# Designing a minibinder for a Prunus NB-ARC domain-containing protein

This site on an NB-ARC domain-containing protein from Prunus poses a mixed chemical problem. A strand bearing threonines, an asparagine and a lysine lies among hydrophobic side chains and partly polar loops. A binder has to cover the oily groups while giving any polar group it buries a partner in place of water.

Target sequence: MGILEKLPNLTTLNLKSQAFKENTKILVFSKEGFPSLQYLFVNGMFGITEWRVEEGAMPRLCRLNITYCSGLTTLPDGLRYLTNLRELTIRGMRKELHRRIEEDGEDFYKIQHVPSLVIGEPMQ

Starting binder, 91 residues: GPFFDDDNSSLFLSTYSPYADISREAQLAEAERVFEVFREMFEEEGDENAIRRLEEFAEEFRGSDELVRGIEARRNSETGEVVFRKIPYPN

The two are predicted to dock like this:
Amino acid sequence: MGILEKLPNLTTLNLKSQAFKENTKILVFSKEGFPSLQYLFVNGMFGITEWRVEEGAMPRLCRLNITYCSGLTTLPDGLRYLTNLRELTIRGMRKELHRRIEEDGEDFYKIQHVPSLVIGEPMQ
Amino acid sequence: GPFFDDDNSSLFLSTYSPYADISREAQLAEAERVFEVFREMFEEEGDENAIRRLEEFAEEFRGSDELVRGIEARRNSETGEVVFRKIPYPN
């Protein structure tokens, strides 16, 4: 899958539950990957249990929407490097993940730089 | 922005040209890389029908002079069928 992140003009990426037909467990956004990406949508990736964002990945990312990724219990630490991120939408994730990103939660530091946080309801 | 809004699962990959003057040659080069990504994904899945549809789309895409904003692949969750289409520029 490394070829996709090297595309120089890819600006929008939508990944939905059958995008990588199942055995993918770790979603990695590599340093210098997705150089022009501005909009990332990740919806219903049920098999993902780990999500990593390396420093220097997605340098132009402006909007991130992640919803219904039931295998994730935390957000990646590397979100703090996405300094151009203007909007972050999180909805339908596990209750424990949502708890961690409340203002007094231990993971809020990962997203506190984002001007627009749209935090919806957790799953169930 | 582009949102999923139907209840069927879909793969969506969009490539925007940030430039009004992107040449057809440059677009074809980028499209070939996109085709490689999809082919690799479907080969890992063993989805021969998806590969066949991809190759049909790629042949038609190479034969056209039309400039497009990107390429979409969408999978129907009920049938498993993958459909490819060009994303046109607005207007």
């Amino acid at each position: 899958m490394g070829i996709l992140e090297k595309l120089p003009n890819l600006t929008t990426l939508n990944l939905k539950s059958q995008a990588f037909k199942e055995n993918t467990k770790i979603l990695v956004f590599s340093k210098e990957g997705f150089p022009s990406l501005q909009y990332l949508f990740v919806n219903g990736m049920f098999g993902i249990t780990e999500w990593r964002v390396e420093e220097g990945a997605m340098p132009r990312l402006c909007r991130l929407n992640i919803t219904y990724c039931s295998g994730l219990t935390t957000l990646p630490d590397g979100l703090r490097y996405l300094t151009n991120l203007r909007e972050l939408t999180i909805r339908g994730m596990r209750k424990e993940l949502h708890r961690r990103i409340e203002e007094d939660g231990e993971d809020f530091y990962k997203i506190q730089h984002v001007p627009s946080l749209v935090i919806g309801e957790p799953m169930q | 922005g582009p949102f999923f809004d139907d209840d069927n699962s879909s793969l969506f990959l969009s490539t925007y040209s940030p430039y009004a003057d992107i040449s057809r040659e440059a677009q074809l080069a980028e499209a070939e890389r996109v085709f490689e990504v999809f082919r690799e994904m479907f080969e890992e899945e063993g989805d021969e029908n998806a590969i066949r549809r991809l190759e049909e789309f790629a042949e038609e895409f190479r034969g056209s002079d039309e400039l497009v904003r990107g390429i979409e692949a969408r999978r129907n969750s009920e049938t498993g069928e993958v459909v490819f289409r060009k994303i046109p520029y607005p207007n």

All structures and outcomes here are computed predictions, judged at the interface, and none is measured.

## Leu11Ile, Phe12Tyr and Thr15Ser

What happens when two changes in the binder's first strand accompany one in the following loop?

Prediction: Affinity is predicted to increase over the start, and all three changes are kept. Binder Leu11 lay against target Ala19, and Ile11 reaches Gln18 too. Binder position 12 exchanges its packing and backbone hydrogen bond with target Asn14 for contact with Lys16. Where Thr15 rested on target Leu10, Ser15 only grazes Leu10 and Thr12. No single change can take the credit.

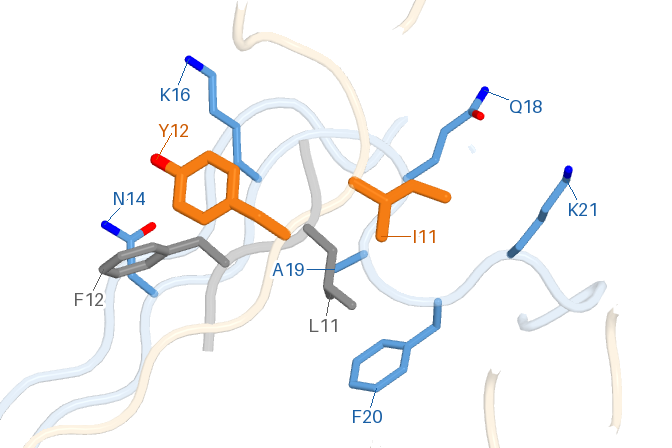
Phe12Tyr and Leu11Ile, with the old binder laid onto the new pose, showing old side chains in gray, new ones in orange and target residues, including Asn14, Lys16, Gln18 and Ala19, in blue. Dashes in these pictures mark polar contacts in a single prediction; some don't hold up in repeat predictions, and the text doesn't count them.

## Ser17Gly

How does removing this binder loop side chain affect binding?

Prediction: Predicted affinity increases, making this mutant the best design so far. Serine only brushed target Asn9, and glycine has no lasting contact. Elsewhere, binder Ile11 trades target Ala19 for Leu13, while binder Tyr12 and Phe42 meet target Thr12 and Phe20, respectively. Glycine's flexibility may let the neighbouring strand settle differently.

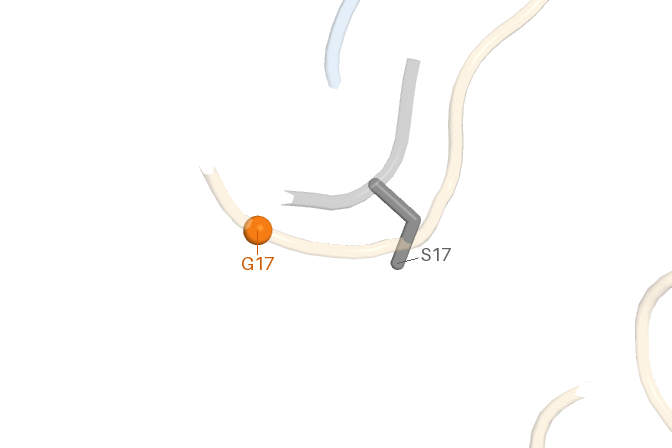
Ser17Gly, with the old binder laid onto the new pose and no target residue close enough to draw.

## Ser10Asp

What does a negative charge do at this position in the binder's first strand?

Prediction: Predicted affinity decreases sharply, so serine stays. Its backbone hydrogen bond with target Lys16 gives way to aspartate's contact with Gln18. The binder shifts, and its Ile11 leaves target Leu13 and Leu15. Aspartate generally suits strands poorly, which may explain the broken pairing.

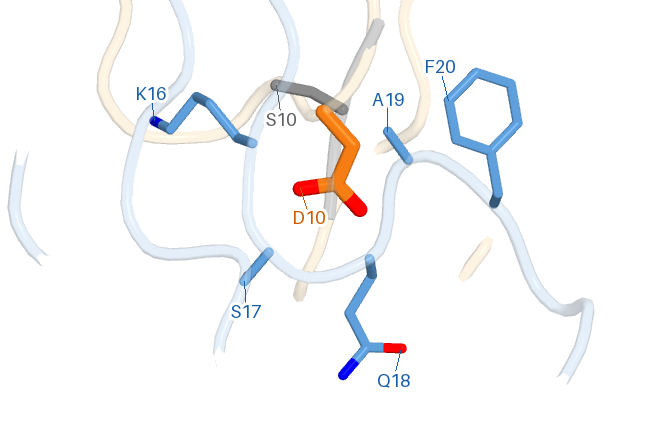
Ser10Asp beside target Lys16 through Phe20.

## Arg33Lys

Are these two positive residues interchangeable in the binder's first helix?

Prediction: Lysine decreases predicted affinity and is dropped. Arginine lies across target Leu7 and Pro8, whereas lysine reaches only Leu7, and binder Phe42 also loses target Phe20. Since the charge is unchanged, arginine's broader tip probably matters.

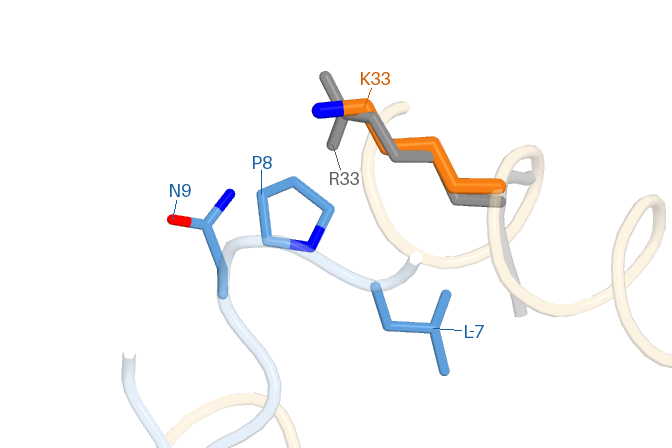
Arg33Lys with target Leu7, Pro8 and Asn9.

## Val37Ala

What follows from shrinking a hydrophobic side chain on the same helix?

Prediction: Modelled affinity increases, and alanine is carried forward. Valine pressed against target Ile3, Leu4 and Leu7, while alanine only skims Ile3 and Leu4. Reduced contact does not explain the gain, though alanine's preference for helices or relief of crowding might.

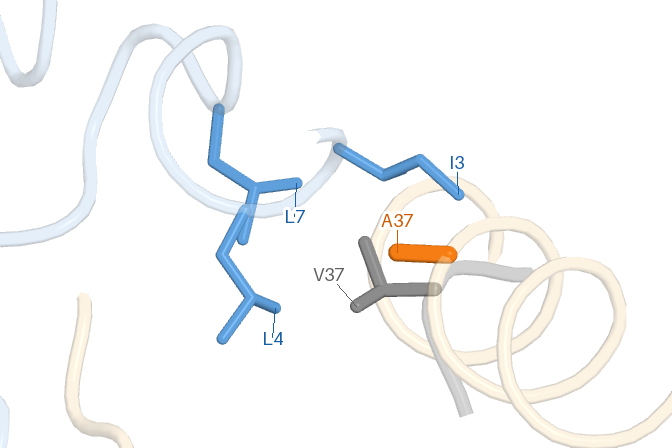
Val37Ala with target Ile3, Leu4 and Leu7.

## Asn8Asp

How does a carboxylate fare in the loop before the binder's first strand?

Prediction: It increases predicted affinity and joins the best design so far. Asparagine lightly touched target Ser17, and aspartate also brushes Lys16, whose positive charge may attract it. Nearby, binder Asp7 gains a backbone hydrogen bond to target Ser17, and binder Ser9 bonds to the backbone of target Ala19.

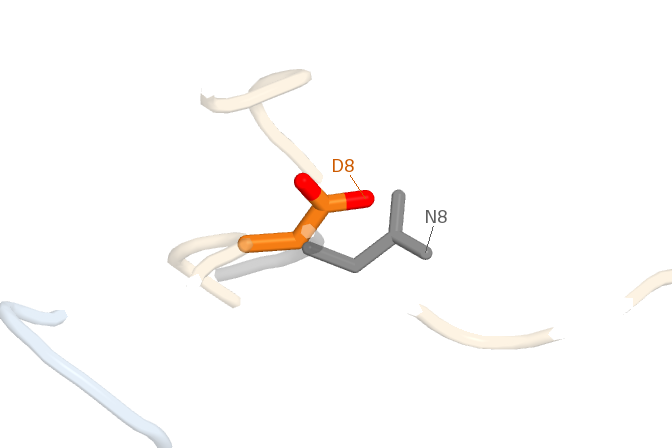
Asn8Asp, with no target residue near enough to draw.

## Tyr12Phe

Does the hydroxyl on this binder strand residue matter?

Prediction: Predicted affinity is essentially unchanged, and tyrosine is retained. Both residues lie against target Thr12 and Asn14 and pair with the Asn14 backbone, so the hydroxyl appears dispensable.

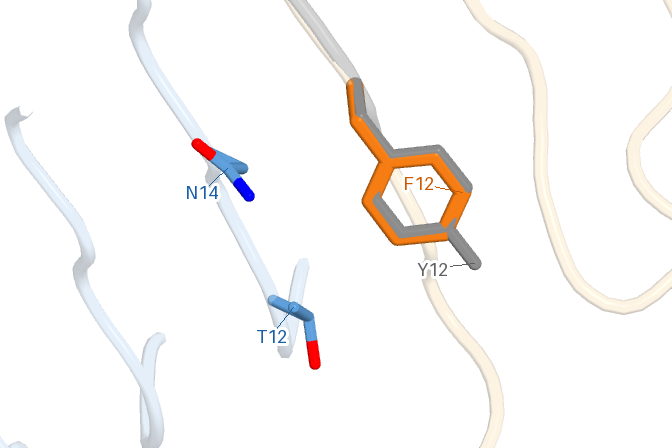
Tyr12Phe with target Thr12 and Asn14.

## Ser9Met

What if a long, nonpolar side chain begins the binder's first strand?

Prediction: A large decrease in predicted affinity rules this mutant out. Serine hydrogen-bonds to the backbone of target Gln18 and Ala19, but methionine merely grazes Lys16 and Gln18. The pose moves, and binder Ser10 loses its pairing with target Lys16. The small hydroxyl group seems to anchor this end of the strand.

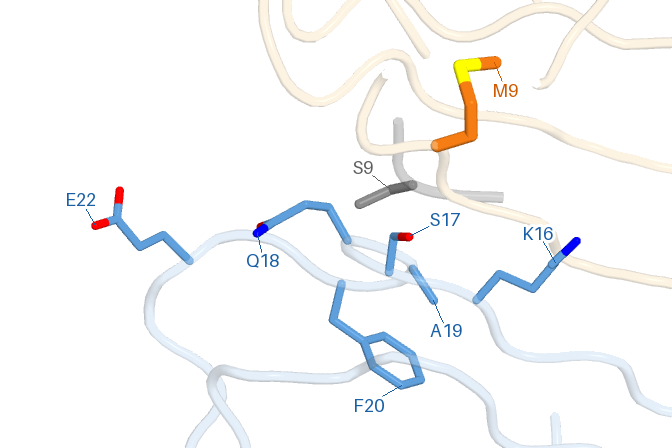
Ser9Met with target Lys16 through Phe20 and Glu22.

## Arg74Asn

What is the effect of removing a positive charge from the binder's second strand?

Prediction: Computed affinity decreases steeply, and arginine remains. It sits near target Lys16, an apparent repulsion, whereas asparagine makes no steady contact. Yet the binder shifts, losing hydrogen bonds from its Asp7 and Ser9 to target Ser17 and Ala19. Arginine's own contact does not explain this, and it may instead support the binder's shape.

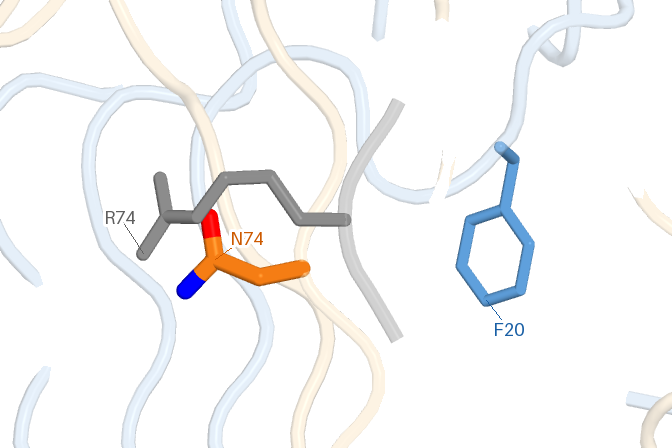
Arg74Asn with target Phe20.

## Ser14Asp

How does the far end of the binder's first strand respond to aspartate?

Prediction: The mutant shows a large decrease in predicted affinity and is discarded. Aspartate keeps serine's backbone bonds with target Thr11 and Thr12 and adds packing against Thr12. However, binder Glu30 and Ser9 lose hydrogen bonds to target Asn9 and Ala19, respectively. Partly burying an unpaired charge is a plausible cost.

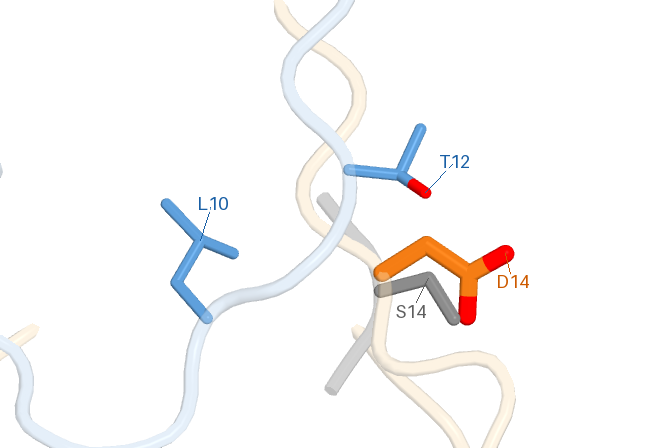
Ser14Asp with target Leu10 and Thr12.

## Ile11Met

What happens when this branched binder strand residue becomes a flexible one?

Prediction: Expected affinity decreases greatly, so isoleucine stays. It contacts target Leu15, Ala19 and Phe20, and methionine misses Phe20. Binder Ala73 loses that ring as well. Isoleucine's branched shape probably both steadies the strand and fits this hydrophobic patch.

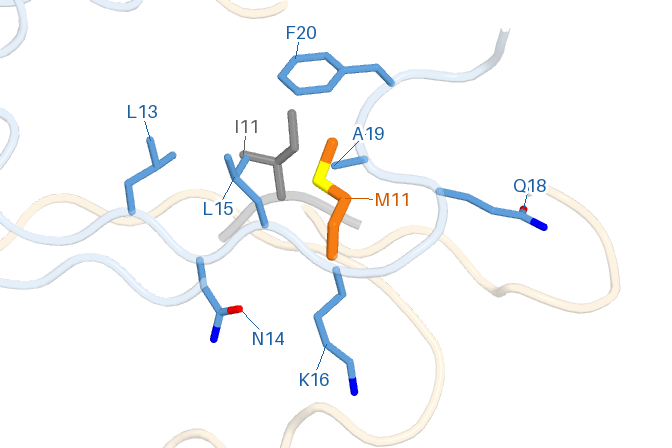
Ile11Met among target residues including Leu15, Ala19 and Phe20.

## Ser9Phe

How does an aromatic ring fare at the start of that strand?

Prediction: Predicted affinity decreases sharply, and the change is rejected. The mutant cannot be placed reliably on the target, so its contacts are unknown. Like methionine, phenylalanine is bulky and cannot replace serine's bonds to the backbone of target Gln18 and Ala19, suggesting a shared cause.

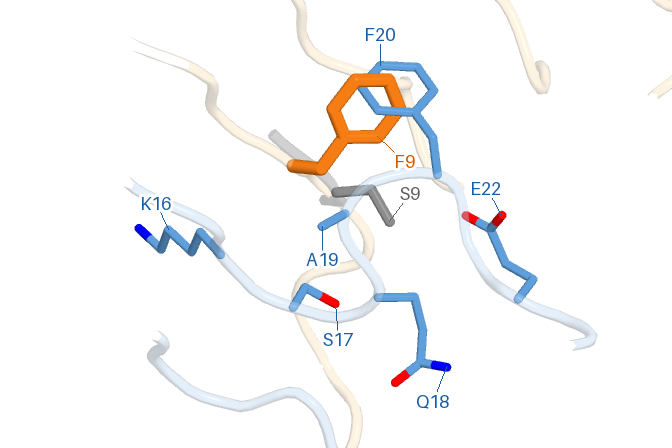
Ser9Phe laid onto the earlier design's pose, with target Lys16 through Phe20 and Glu22.

## Glu40Asp

What does shortening an acidic side chain in the binder's first helix do?

Prediction: It decreases predicted affinity, so glutamate is kept. Both residues touch target Ile3, but binder Asp7 and Ser9 lose their bonds to target Ser17 and Ala19. The local contact offers no explanation, although aspartate's weaker helix preference could contribute.

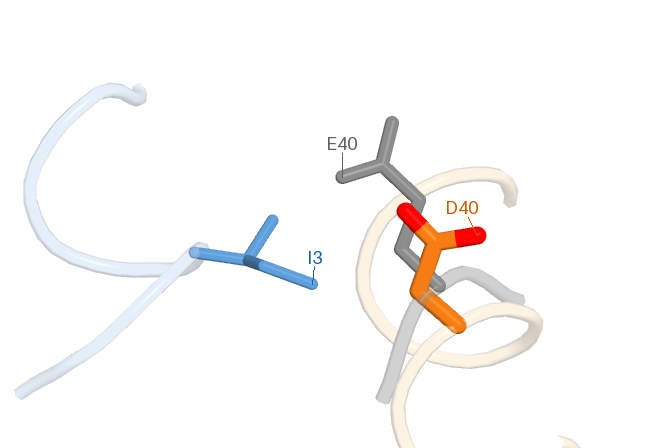
Glu40Asp with target Ile3.

## Ser10Asp on the updated binder

Does this strand change behave differently with binder Ala37 and Asp8 present?

Prediction: Again predicted affinity decreases greatly, and serine stays. Aspartate now leans on target Lys16 and Ser17 but lacks serine's backbone bond with Lys16. The pose shifts, and binder Ile11 loses target Leu15. A nearby opposite charge apparently cannot make up for lost strand pairing.

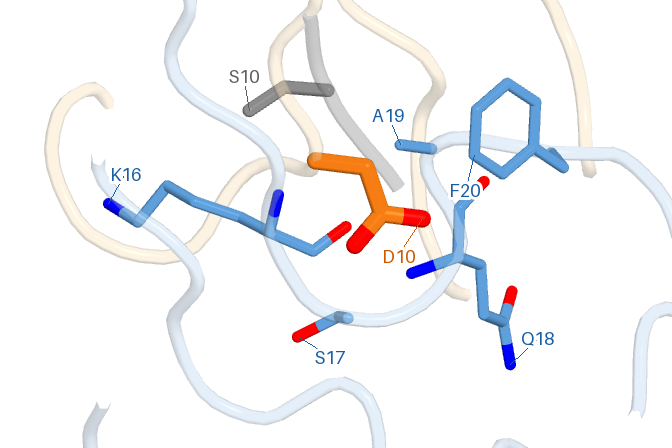
Ser10Asp with target Lys16, Ser17, Gln18, Ala19 and Phe20.

## Val82Glu

What happens when a charge replaces valine in the binder's third strand?

Prediction: Modelled affinity decreases by a wide margin, and valine is retained. It rests against target Phe20, while glutamate finds no steady partner. Binder Ser10 loses its bond with target Lys16, and binder Ile11 leaves target Leu15 and Ala19. A new salt bridge from binder Asp47 to target Lys21 does not compensate, suggesting that nonpolar cover for the ring matters more.

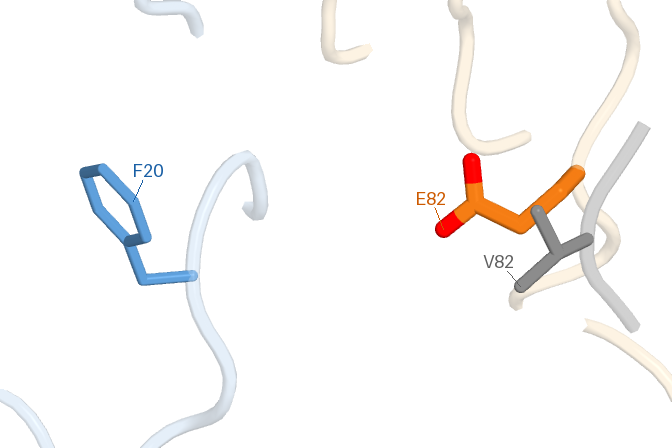
Val82Glu with target Phe20.

## Tyr12Phe and Val34His

What results from combining this binder strand change with histidine in the first helix?

Prediction: Together they increase predicted affinity, and both are kept. Binder Phe12 preserves tyrosine's contacts with target Thr12 and Asn14, and His34, like valine, meets target Leu7. Binder Leu13 and Ala37 gain contact with target Leu4 and Leu7, respectively, and binder Ser15 bonds to the backbone of target Leu10, although binder Ser9 releases target Ala19. Because Tyr12Phe alone makes little difference, histidine probably drives the gain, alone or in combination.

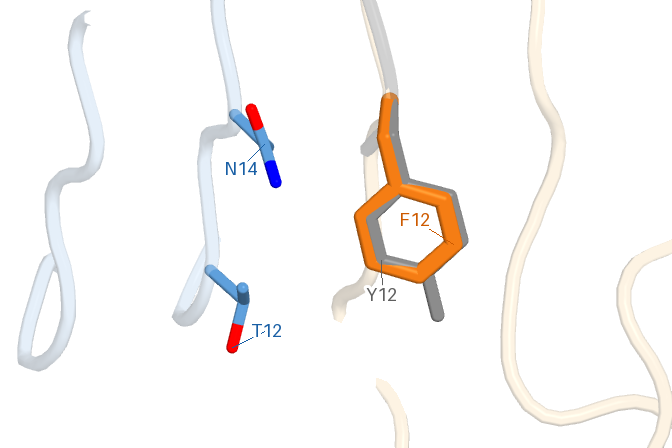
Tyr12Phe beside target Thr12 and Asn14.

## What this target wants from a binder

The overall best design carries Asn8Asp, Leu11Ile, Thr15Ser, Ser17Gly, Val34His and Val37Ala, with position 12 back to phenylalanine. Its predicted affinity is far higher than the starting binder's, and its interface is modelled with confidence.

Final sequence: GPFFDDDDSSIFLSSYGPYADISREAQLAEAERHFEAFREMFEEEGDENAIRRLEEFAEEFRGSDELVRGIEARRNSETGEVVFRKIPYPN

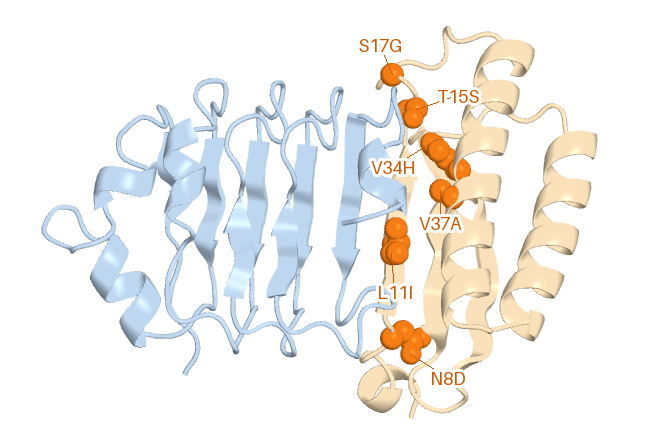
The whole final complex, with the target pale blue, the binder pale orange and side chains that differ from the start as orange spheres.

The predictions favor a binder strand whose positions 10, 12 and 14 pair with the backbone of target Lys16, Asn14, Thr12 and Thr11. Serine suits binder positions 9, 10 and 14, and either phenylalanine or tyrosine serves at 12. Aspartate at 8 and glycine at 17 suit the flanking loops.

They also favor nonpolar cover for target Phe20, notably from binder Ile11 and Val82, joined by Met41 and Phe42. Against target Ile3, Leu7 and Pro8, the binder helix does best with arginine at 33, histidine at 34, a small alanine at 37 and glutamate at 40.

In the binder, the predictions argue against bulky nonpolar residues at 9, aspartate at 10, 14 or 40, methionine at 11, lysine at 33 and glutamate at 82. They also favor keeping Arg74 over asparagine, despite the like charge nearby on the target.